User: Which surface of the Desulfurella DUF2325 domain-containing protein does this antibody Fv cover?
Target: MCVLVVGGMDRLEDDYIKVANKMGIKLKVFTKRVTDFSSKIGEVDALIVFTNKVSHPAKNQVAKFSKKTNKPVFLCHSCGICSLKNALKELKDSIEPKR
Starting binder: VH: EVQLVQSGAEVKKPGASVKVSCKASGYNIKNFNIYWVRQAPGQGLEWIGEIQPSIGVRNFNEKFKSRATLTVDTSTSTAYLELSSLRSEDTAVYYCARFFGFRYWGQGTLVTVSS VL: DIQMTQSPSSLSASVGDRVTITCKASQNINNELAWFQQKPGKAPKGLIRSASTLLSGVPSRFSGSGSGTDFTLTISSLQPEDFATYYCQQYYTASLTFGQGTKVEIK

Folding the sequences together gives this model.
């Protein structure tokens, strides 16, 4: 599973990736820079957006992504590790049974 | 446990509207897209549209765009499909699903349109 | 819209048979194709995503292949519970489309 993360804290980027890797999930993280990640639609299964730490240009790119695909966009109020972990756990549950 | 539970069967006359509910439990309904699919008797699956409740984005099959309304009430964890100007060809089982329907589907709602 | 054409429309097979179903897209959809199983009176059930990735809890006798426009679902040894209708679905565009379905019946 590959997940695109938009926003969040720069200093937590490595921690985001480490938490996801422990869950078998590959992250692509964009904390600072504005990029056209609508071209990444074929490379990811879902999008996570940290709404408390996201720029206006990044919000526009999320809307553009959503108009091109029906892949889920998961909003997190806080950009902490716990919030990411909970979001990733729910994404995994969408394709795997509970154990 | 994640569940999608739909409202009961409906019988409608041509020209009326129908509003099908899909109550989500076991997760926050804002976190995933809700898809609506229908299946006429003896026919295949037909996608109607989807709503992304977290960002307010809706995508529609052009066939339904003028007649279909998709909403979500987060306080009751319920998604709604409203289909207006009903015709006999709209007789079908209507399903809600989450995340392309990979794992979680509603049980279906039969809507019968007859004069 | 992207048209999805399944072949065959129906087939008869015996338990233990190898079953192959094809799905053709009217344009390139990369690998963004899913397969679903549906039994009468039931909601569809997901089998495969991304053309070839089995969803969790799906028996390993199911496999998918293909990319671009030509896709295949294979059941290596048909079981009694596999008699159902199978649908492909593209999710490459925001306007999702299904194939017309393939009914697998007991011979």
């Amino acid at each position: 599973m590959c997940v695109l993360v938009v926003g969040g804290m720069d200093r937590l980027e490595d921690d985001y990736i480490k938490v996801a890797n422990k869950m078998g999930i590959k992250l692509k993280v964009f904390t600072k820079r504005v990029t056209d990640f609508s071209s990444k639609i074929g490379e990811v299964d879902a999008l996570i957006v940290f709404t408390n730490k996201v720029s206006h240009p990044a919000k526009n790119q999320v809307a553009k992504f959503s108009k091109k695909t029906n892949k889920p966009v998961f909003l997190c109020h806080s950009c902490g590790i716990c919030s990411l972990k909970n979001a990733l756990k729910e994404l995994k549950d969408s394709i795997e049974p509970k154990r | 446990e994640v569940q999608l539970v739909q409202s009961g069967a409906e019988v409608k006359k041509p020209g009326a509207s129908v509003k099908v509910s899909c109550k989500a439990s076991g997760y926050n309904i804002k976190n995933f897209n809700i898809y609506w699919v229908r299946q006429a008797p003896g026919q295949g699956l037909e996608w109607i549209g989807e709503i992304q409740p977290s960002i307010g984005v809706r995508n529609f099959n052009e066939k339904f765009k003028s007649r279909a309304t998709l909403t979500v009430d987060t306080s009751t964890s319920t998604a709604y499909l409203e289909l207006s100007s009903l015709r006999s060809e709209d007789t079908a089982v209507y399903y809600c699903a989450r995340f392309f329907g990979f794992r979680y589907w509603g049980q279906g709602t039969l809507v019968t349109v007859s004069s | 819209d992207i048209q999805m054409t399944q072949s065959p429309s129906s087939l008869s097979a015996s338990v233990g048979d190898r079953v192959t179903i094809t799905c053709k897209a009217s344009q390139n959809i990369n690998n963004e194709l899913a397969w679903f199983q549906q039994k009468p009176g039931k909601a569809p059930k997901g089998l495969i995503r991304s053309a070839s990735t089995l969803l969790s809890g799906v028996p390993s006798r199911f496999s998918g292949s293909g990319s671009g426009t030509d896709f295949t679902l294979t059941i290596s040894s048909l079981q009694p519970e596999d008699f159902a209708t199978y649908y492909c679905q593209q999710y490459y565009t925001a306007s999702l489309t299904f194939g017309q379905g393939t009914k697998v019946e007991i011979k």

Expert: It covers a helix end at target S66 to K68, a loop and strand from N70 to L75, and another helix and its tail from E90 onward. Numbering is sequential along each chain. Binder residues are marked heavy or light, and their partners belong to the target. All structures and effects come from computed models, not measurements.

User: Heavy F102, in CDR-H3, rests against I95. Is heavy F102->R predicted to bind more tightly?

Expert: Yes, much more tightly, and it becomes the current lead. R102 makes a backbone hydrogen bond with S94, and the pose shifts. Heavy R98 loses its E90 salt bridge, but heavy F100 gains P72, L91 and S94, so the benefit may come from reseating that ring.

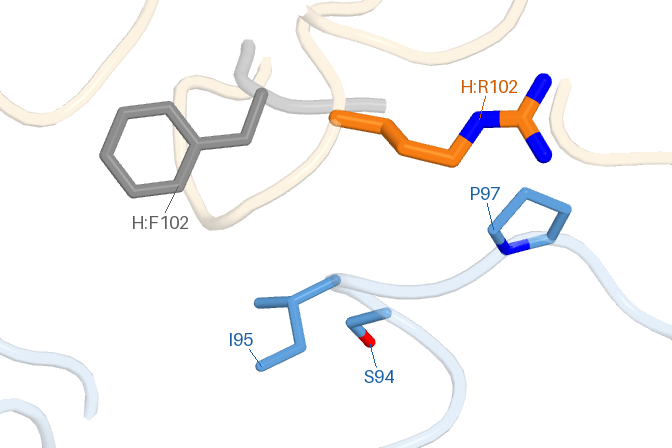
Heavy F102->R near S94, I95 and P97, with the old side chain gray, the new one orange and the target blue. Dashes in these pictures mark polar contacts in a single prediction; the text follows the consensus of the predictions, so the two can differ.

User: Heavy N33 bonds to the N70 backbone, and heavy F100 touches D45, P72, L91, S94 and I95. What is your estimate for heavy N33->S/F100->L?

Expert: It weakens binding greatly, by this estimate. No reliable pose emerges. Both side chains shrink, and either could be responsible.

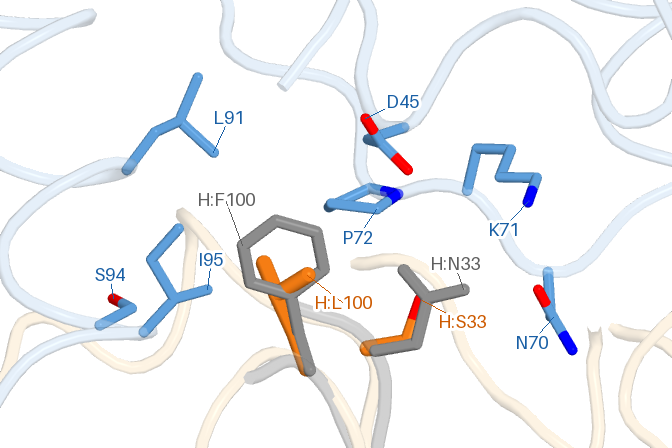
Heavy N33->S/F100->L, laid onto the earlier pose, near N70, P72 and L91.

User: Heavy R102 has its S94 bond, and light Y92, in CDR-L3, leans on I41. Is binding lost with heavy R102->K/light Y92->P?

Expert: Yes, predicted binding declines. Lysine keeps the bond, while proline leaves I41 and neighboring light A94 loses T69. Proline may distort the loop, though its effect is not isolated.

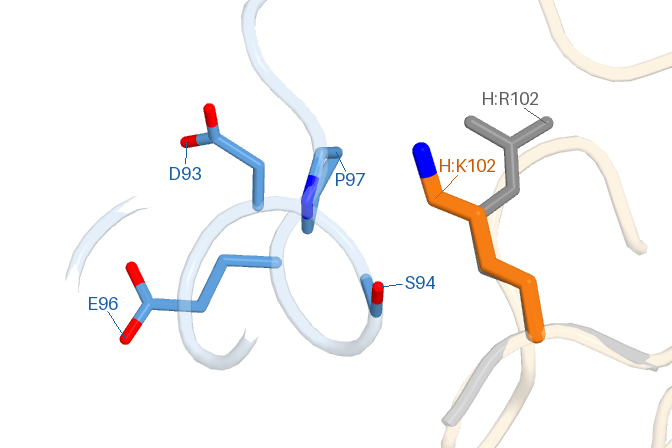
Heavy R102->K near D93, S94, E96 and P97.

User: Heavy F32, in CDR-H1, contacts P72, F74, E90, L91 and S94, and heavy R58 bonds to K67 through its backbone. Does heavy F32->Y/R58->T/light Y92->P, again replacing the tyrosine on I41, bind more tightly?

Expert: No, modelled binding is far weaker. Y32 hydrogen-bonds to S94 but loses E90 and L91, T58 loses the K67 bond, and P92 only grazes the target. The hydroxyl may suit this largely nonpolar patch poorly.

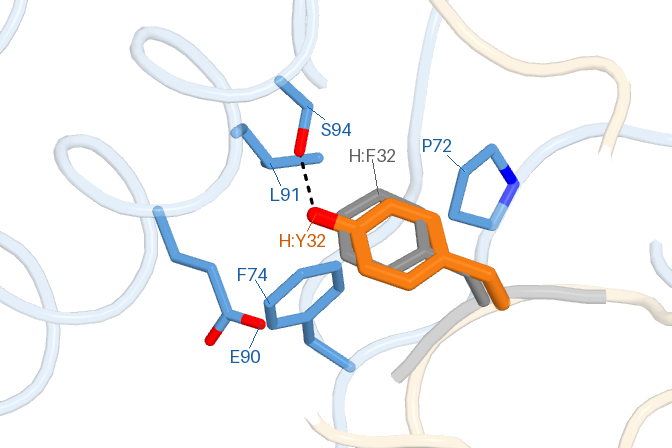
Heavy F32->Y near P72, F74, E90, L91 and S94.

User: Heavy N59 touches K67 and bonds to the S66 backbone, while heavy R98 skims S94 and R102 bonds to it. How does heavy N59->R/R98->S/R102->S fare?

Expert: Predicted binding weakens sharply, with no dependable pose. Arginine beside K67 might be repelled, but the CDR-H3 serines could equally be responsible.

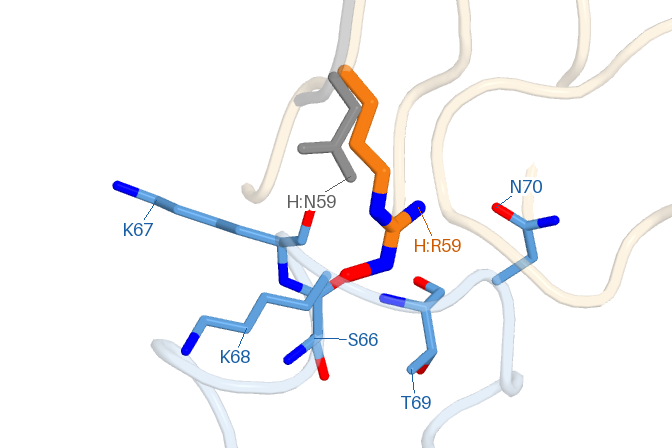
Heavy N59->R near S66, K67 and N70.

User: Is binding lost with heavy F32->V, which replaces the ring lying across P72, F74 and L91?

Expert: Yes, it is expected to decline. Valine just brushes S94, and heavy I55 loses L75. In this pose, the smaller side chain probably leaves the patch uncovered.

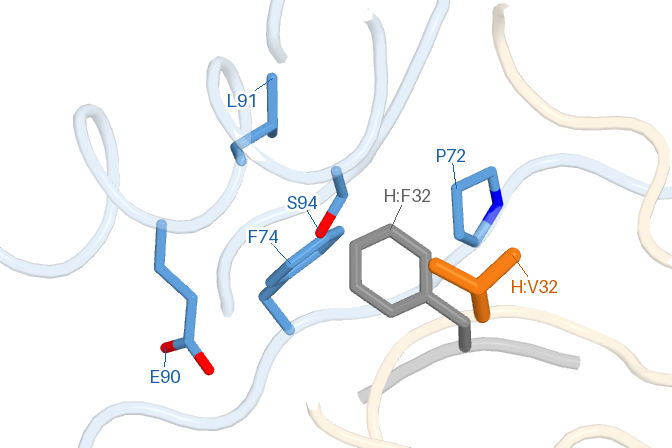
Heavy F32->V near P72, F74, E90, L91 and S94.

User: Heavy E50 grazes T69 and N70, light Y92 meets I41, and the light T93 backbone bonds to N70. Does heavy E50->H/light Y92->K/T93->I bind more tightly?

Expert: Yes, in the prediction, and this becomes the current lead. H50 and K92 make only faint contact, and I93 keeps the backbone bond. Heavy Y35 gains a hydrogen bond to N70, while heavy N33 and N59 lose theirs to the target backbone. These contacts do not clearly explain the gain.

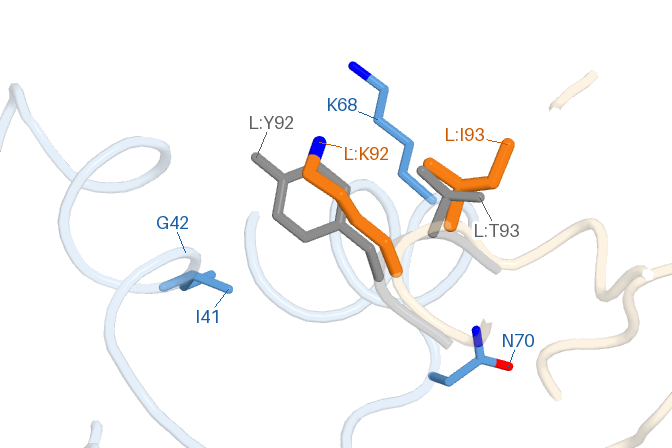
Light Y92->K/T93->I near I41, G42, K68 and N70.

User: Heavy N28, in CDR-H1, hardly reaches E90. Does heavy N28->R strengthen, weaken or preserve binding?

Expert: It preserves it, by this estimate, and is not carried forward. Arginine forms a salt bridge with E90, perhaps repaying only the cost of shedding water.

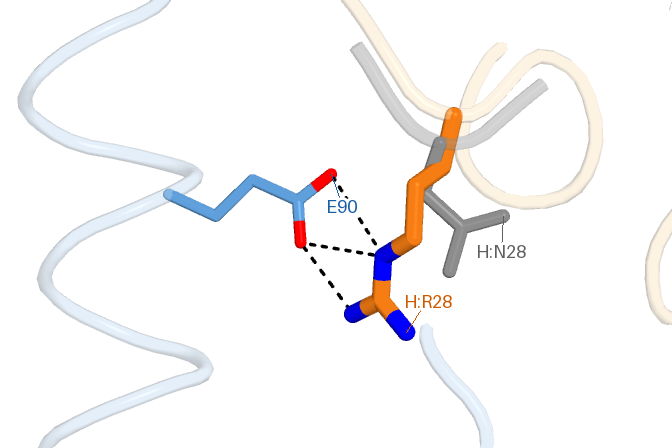
Heavy N28->R beside E90.

User: Heavy F32 covers P72, F74, E90 and S94. Heavy S54, in CDR-H2, touches L75 and bonds to the V73 backbone. Is binding lost with heavy F32->V/S54->D?

Expert: No, predicted binding improves, making this the current lead. The pose shifts: D54 hydrogen-bonds to T51 and H77, V32 meets F74, heavy K30 reaches H77, and heavy N31 bonds to the L75 backbone. Valine alone hurt an earlier lead, so aspartate plausibly anchors a pose that accommodates it.

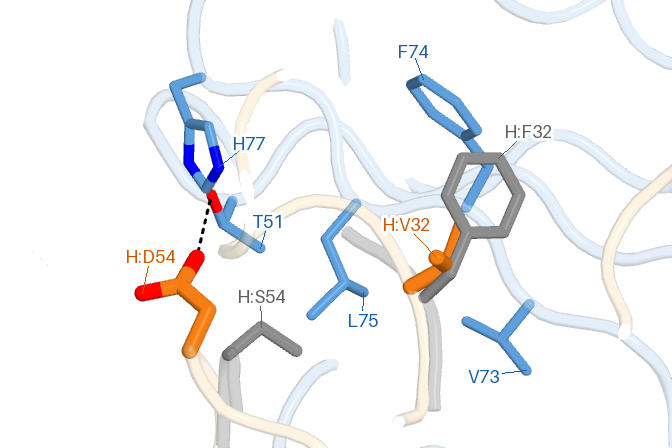
Heavy F32->V/S54->D near T51, F74, L75 and H77, with the old binder laid onto the new pose.

User: Heavy D54 holds T51 and H77, and light framework R49 hydrogen-bonds to S94. Does heavy D54->N/light R49->Y bind more tightly?

Expert: No, computed binding is weaker. The pose shifts, N54 bonds to the V73 backbone as serine did, and Y49 has no stable contact. The H77 site may need a carboxylate, though losing R49 could also matter.

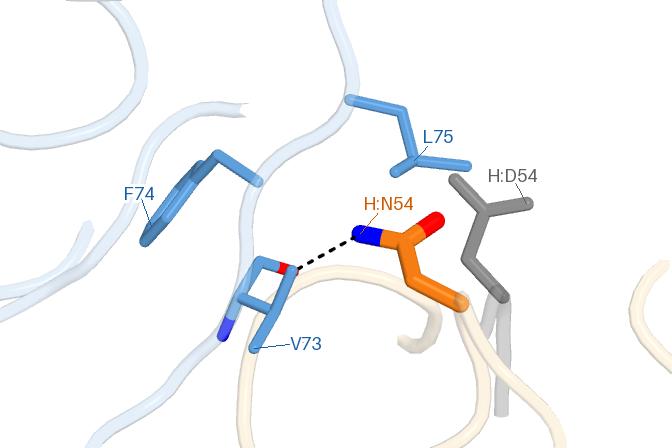
Heavy D54->N near V73, F74 and L75, with the old binder laid onto the new pose.

User: Heavy R98 pairs with E90, heavy G101 skims E90, L91 and S94, and light L55 brushes S94 to E96. What do you expect from heavy R98->Y/G101->R/light L55->S?

Expert: A large predicted weakening. Y98 bonds to the S94 backbone, R101 reaches M1 and I95 and pairs with E96, and S55 loses steady contact. The pose shifts, breaking heavy K30 from H77 and N31 from L75. Bulk at heavy 101 may push the binder aside.

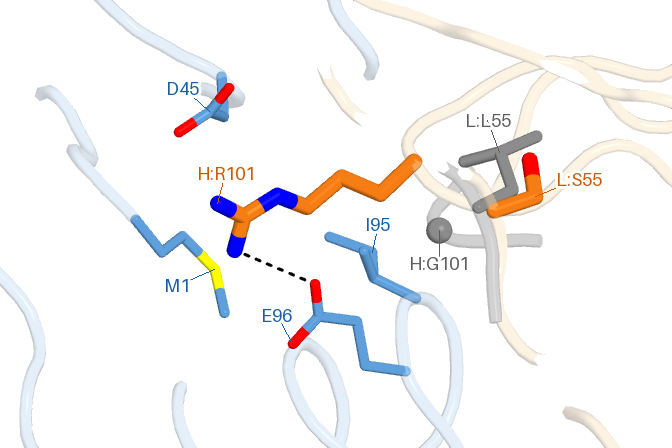
Heavy G101->R/light L55->S near M1, D45, I95 and E96, with the old binder laid onto the new pose.

User: Heavy Y35 hydrogen-bonds to N70, and heavy I55 sits against A63 and L75. Is binding lost with heavy Y35->W/I55->V?

Expert: Yes, it falls steeply in the model. Tryptophan touches N70 without the bond, and valine trades A63 for V73. Light K92 and L96 also lose N70 contacts, suggesting that the larger ring disturbs this site.

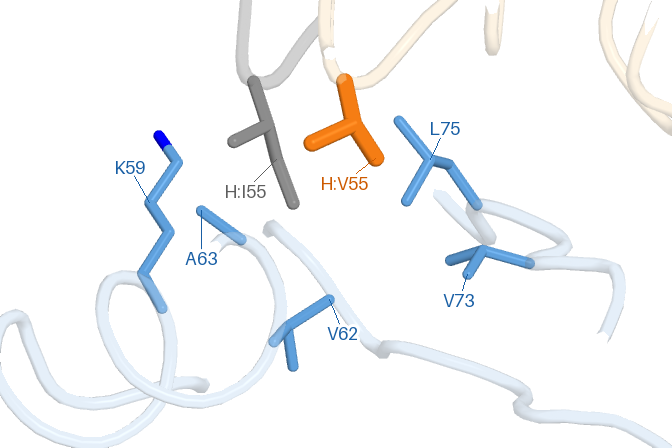
Heavy I55->V near A63, V73 and L75.

User: Heavy R102 now touches S94 and bonds to the D93 backbone, while light L55 lies loosely by I95. Does heavy R102->S/light L55->H bind more tightly?

Expert: No, predicted binding is much weaker. H55 bonds to the I95 backbone, but S102 loses D93, probably for lack of reach. The pose shifts, costing heavy K30 its H77 contact and Y35 its N70 bond.

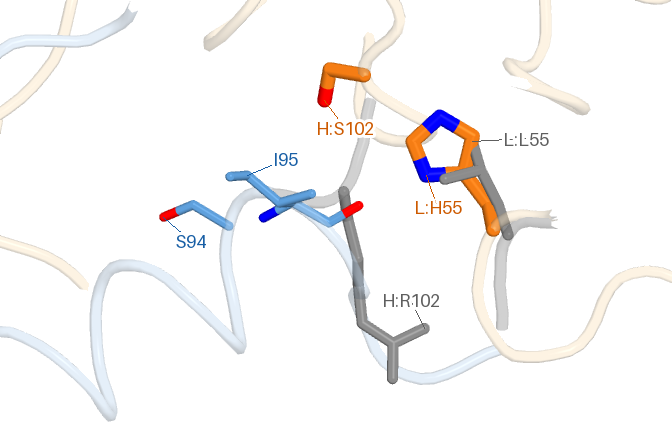
Heavy R102->S/light L55->H near S94 and I95, with the old binder laid onto the new pose.

User: Heavy D54 bonds to T51 and H77, light S56 shares a backbone bond with S94, and light L96 touches N70. What is your estimate for heavy D54->G/light S56->Q/L96->R?

Expert: Binding weakens, by this estimate. Q56 keeps the backbone bond and R96 still touches N70, but glycine gives up T51 and H77, the likeliest cause.

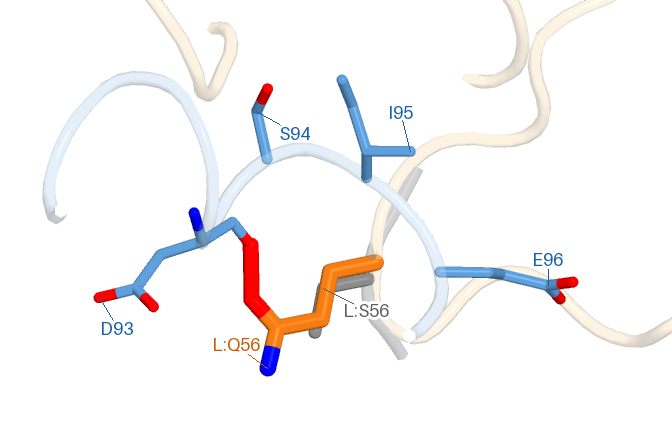
Light S56->Q near D93, S94, I95 and E96.

User: Heavy Y35 bonds to N70, and heavy G101 sits lightly against the E90 helix. Is binding lost with heavy Y35->N/G101->M?

Expert: Yes, the predicted decline is large. N35 scarcely reaches N70, while M101 meets D45 and I95. As with arginine there, the pose shifts and heavy K30 and N31 lose H77 and L75, again suggesting crowding.

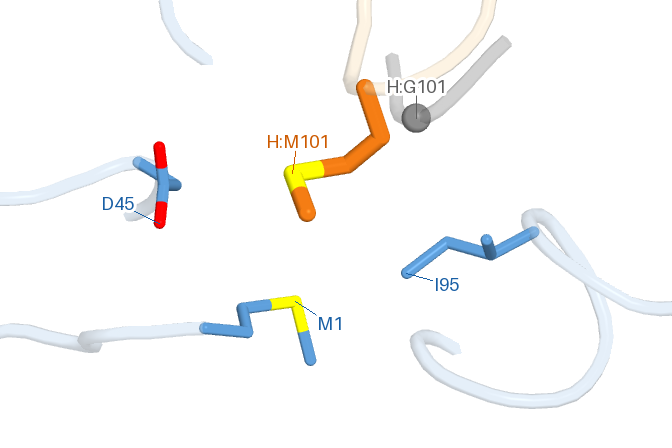
Heavy G101->M near M1, D45 and I95, with the old binder laid onto the new pose.

User: Which design is best overall, and what does this target want?

Expert: The current lead, from step nine, carries the mutations heavy F32->V/E50->H/S54->D/F102->R and light Y92->K/T93->I. It has a confidently modelled interface and far better predicted binding than the start.
Final binder: VH: EVQLVQSGAEVKKPGASVKVSCKASGYNIKNVNIYWVRQAPGQGLEWIGHIQPDIGVRNFNEKFKSRATLTVDTSTSTAYLELSSLRSEDTAVYYCARFFGRRYWGQGTLVTVSS VL: DIQMTQSPSSLSASVGDRVTITCKASQNINNELAWFQQKPGKAPKGLIRSASTLLSGVPSRFSGSGSGTDFTLTISSLQPEDFATYYCQQYKIASLTFGQGTKVEIK

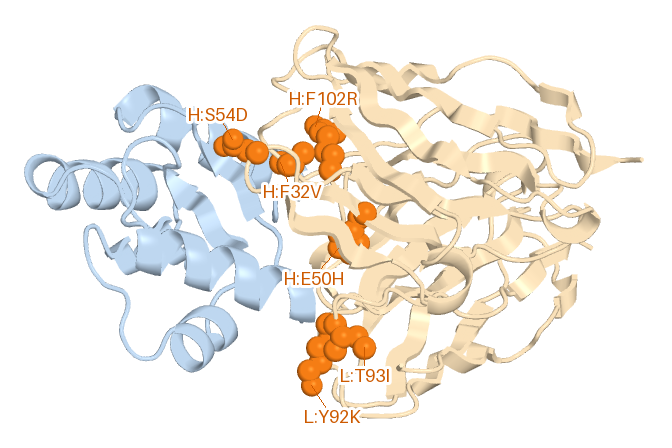
The final complex, with the target pale blue, the binder pale orange and side chains that differ from the start as orange spheres.

Expert: The predictions favor aspartate at heavy 54 for T51 and H77, paired with valine at heavy 32, while heavy N31 bonds to the L75 backbone. Nonpolar side chains cover the strand, with heavy F100 over P72 to F74 and L91, and heavy I55 on L75 and A63. Target N70 is held by heavy Y35 and the backbone of light 92 to 94. Arginines suit the acidic helix, with heavy R98 at E90 and heavy R102 at D93 and S94.

The models argue against enlarging heavy G101, shortening heavy R102, replacing heavy Y35 or D54, and putting proline at light 92, though each was tried only alongside other mutations. An extra salt bridge to E90 brings no predicted gain, and new contacts are best avoided when they cost the hold on L75, H77 and N70.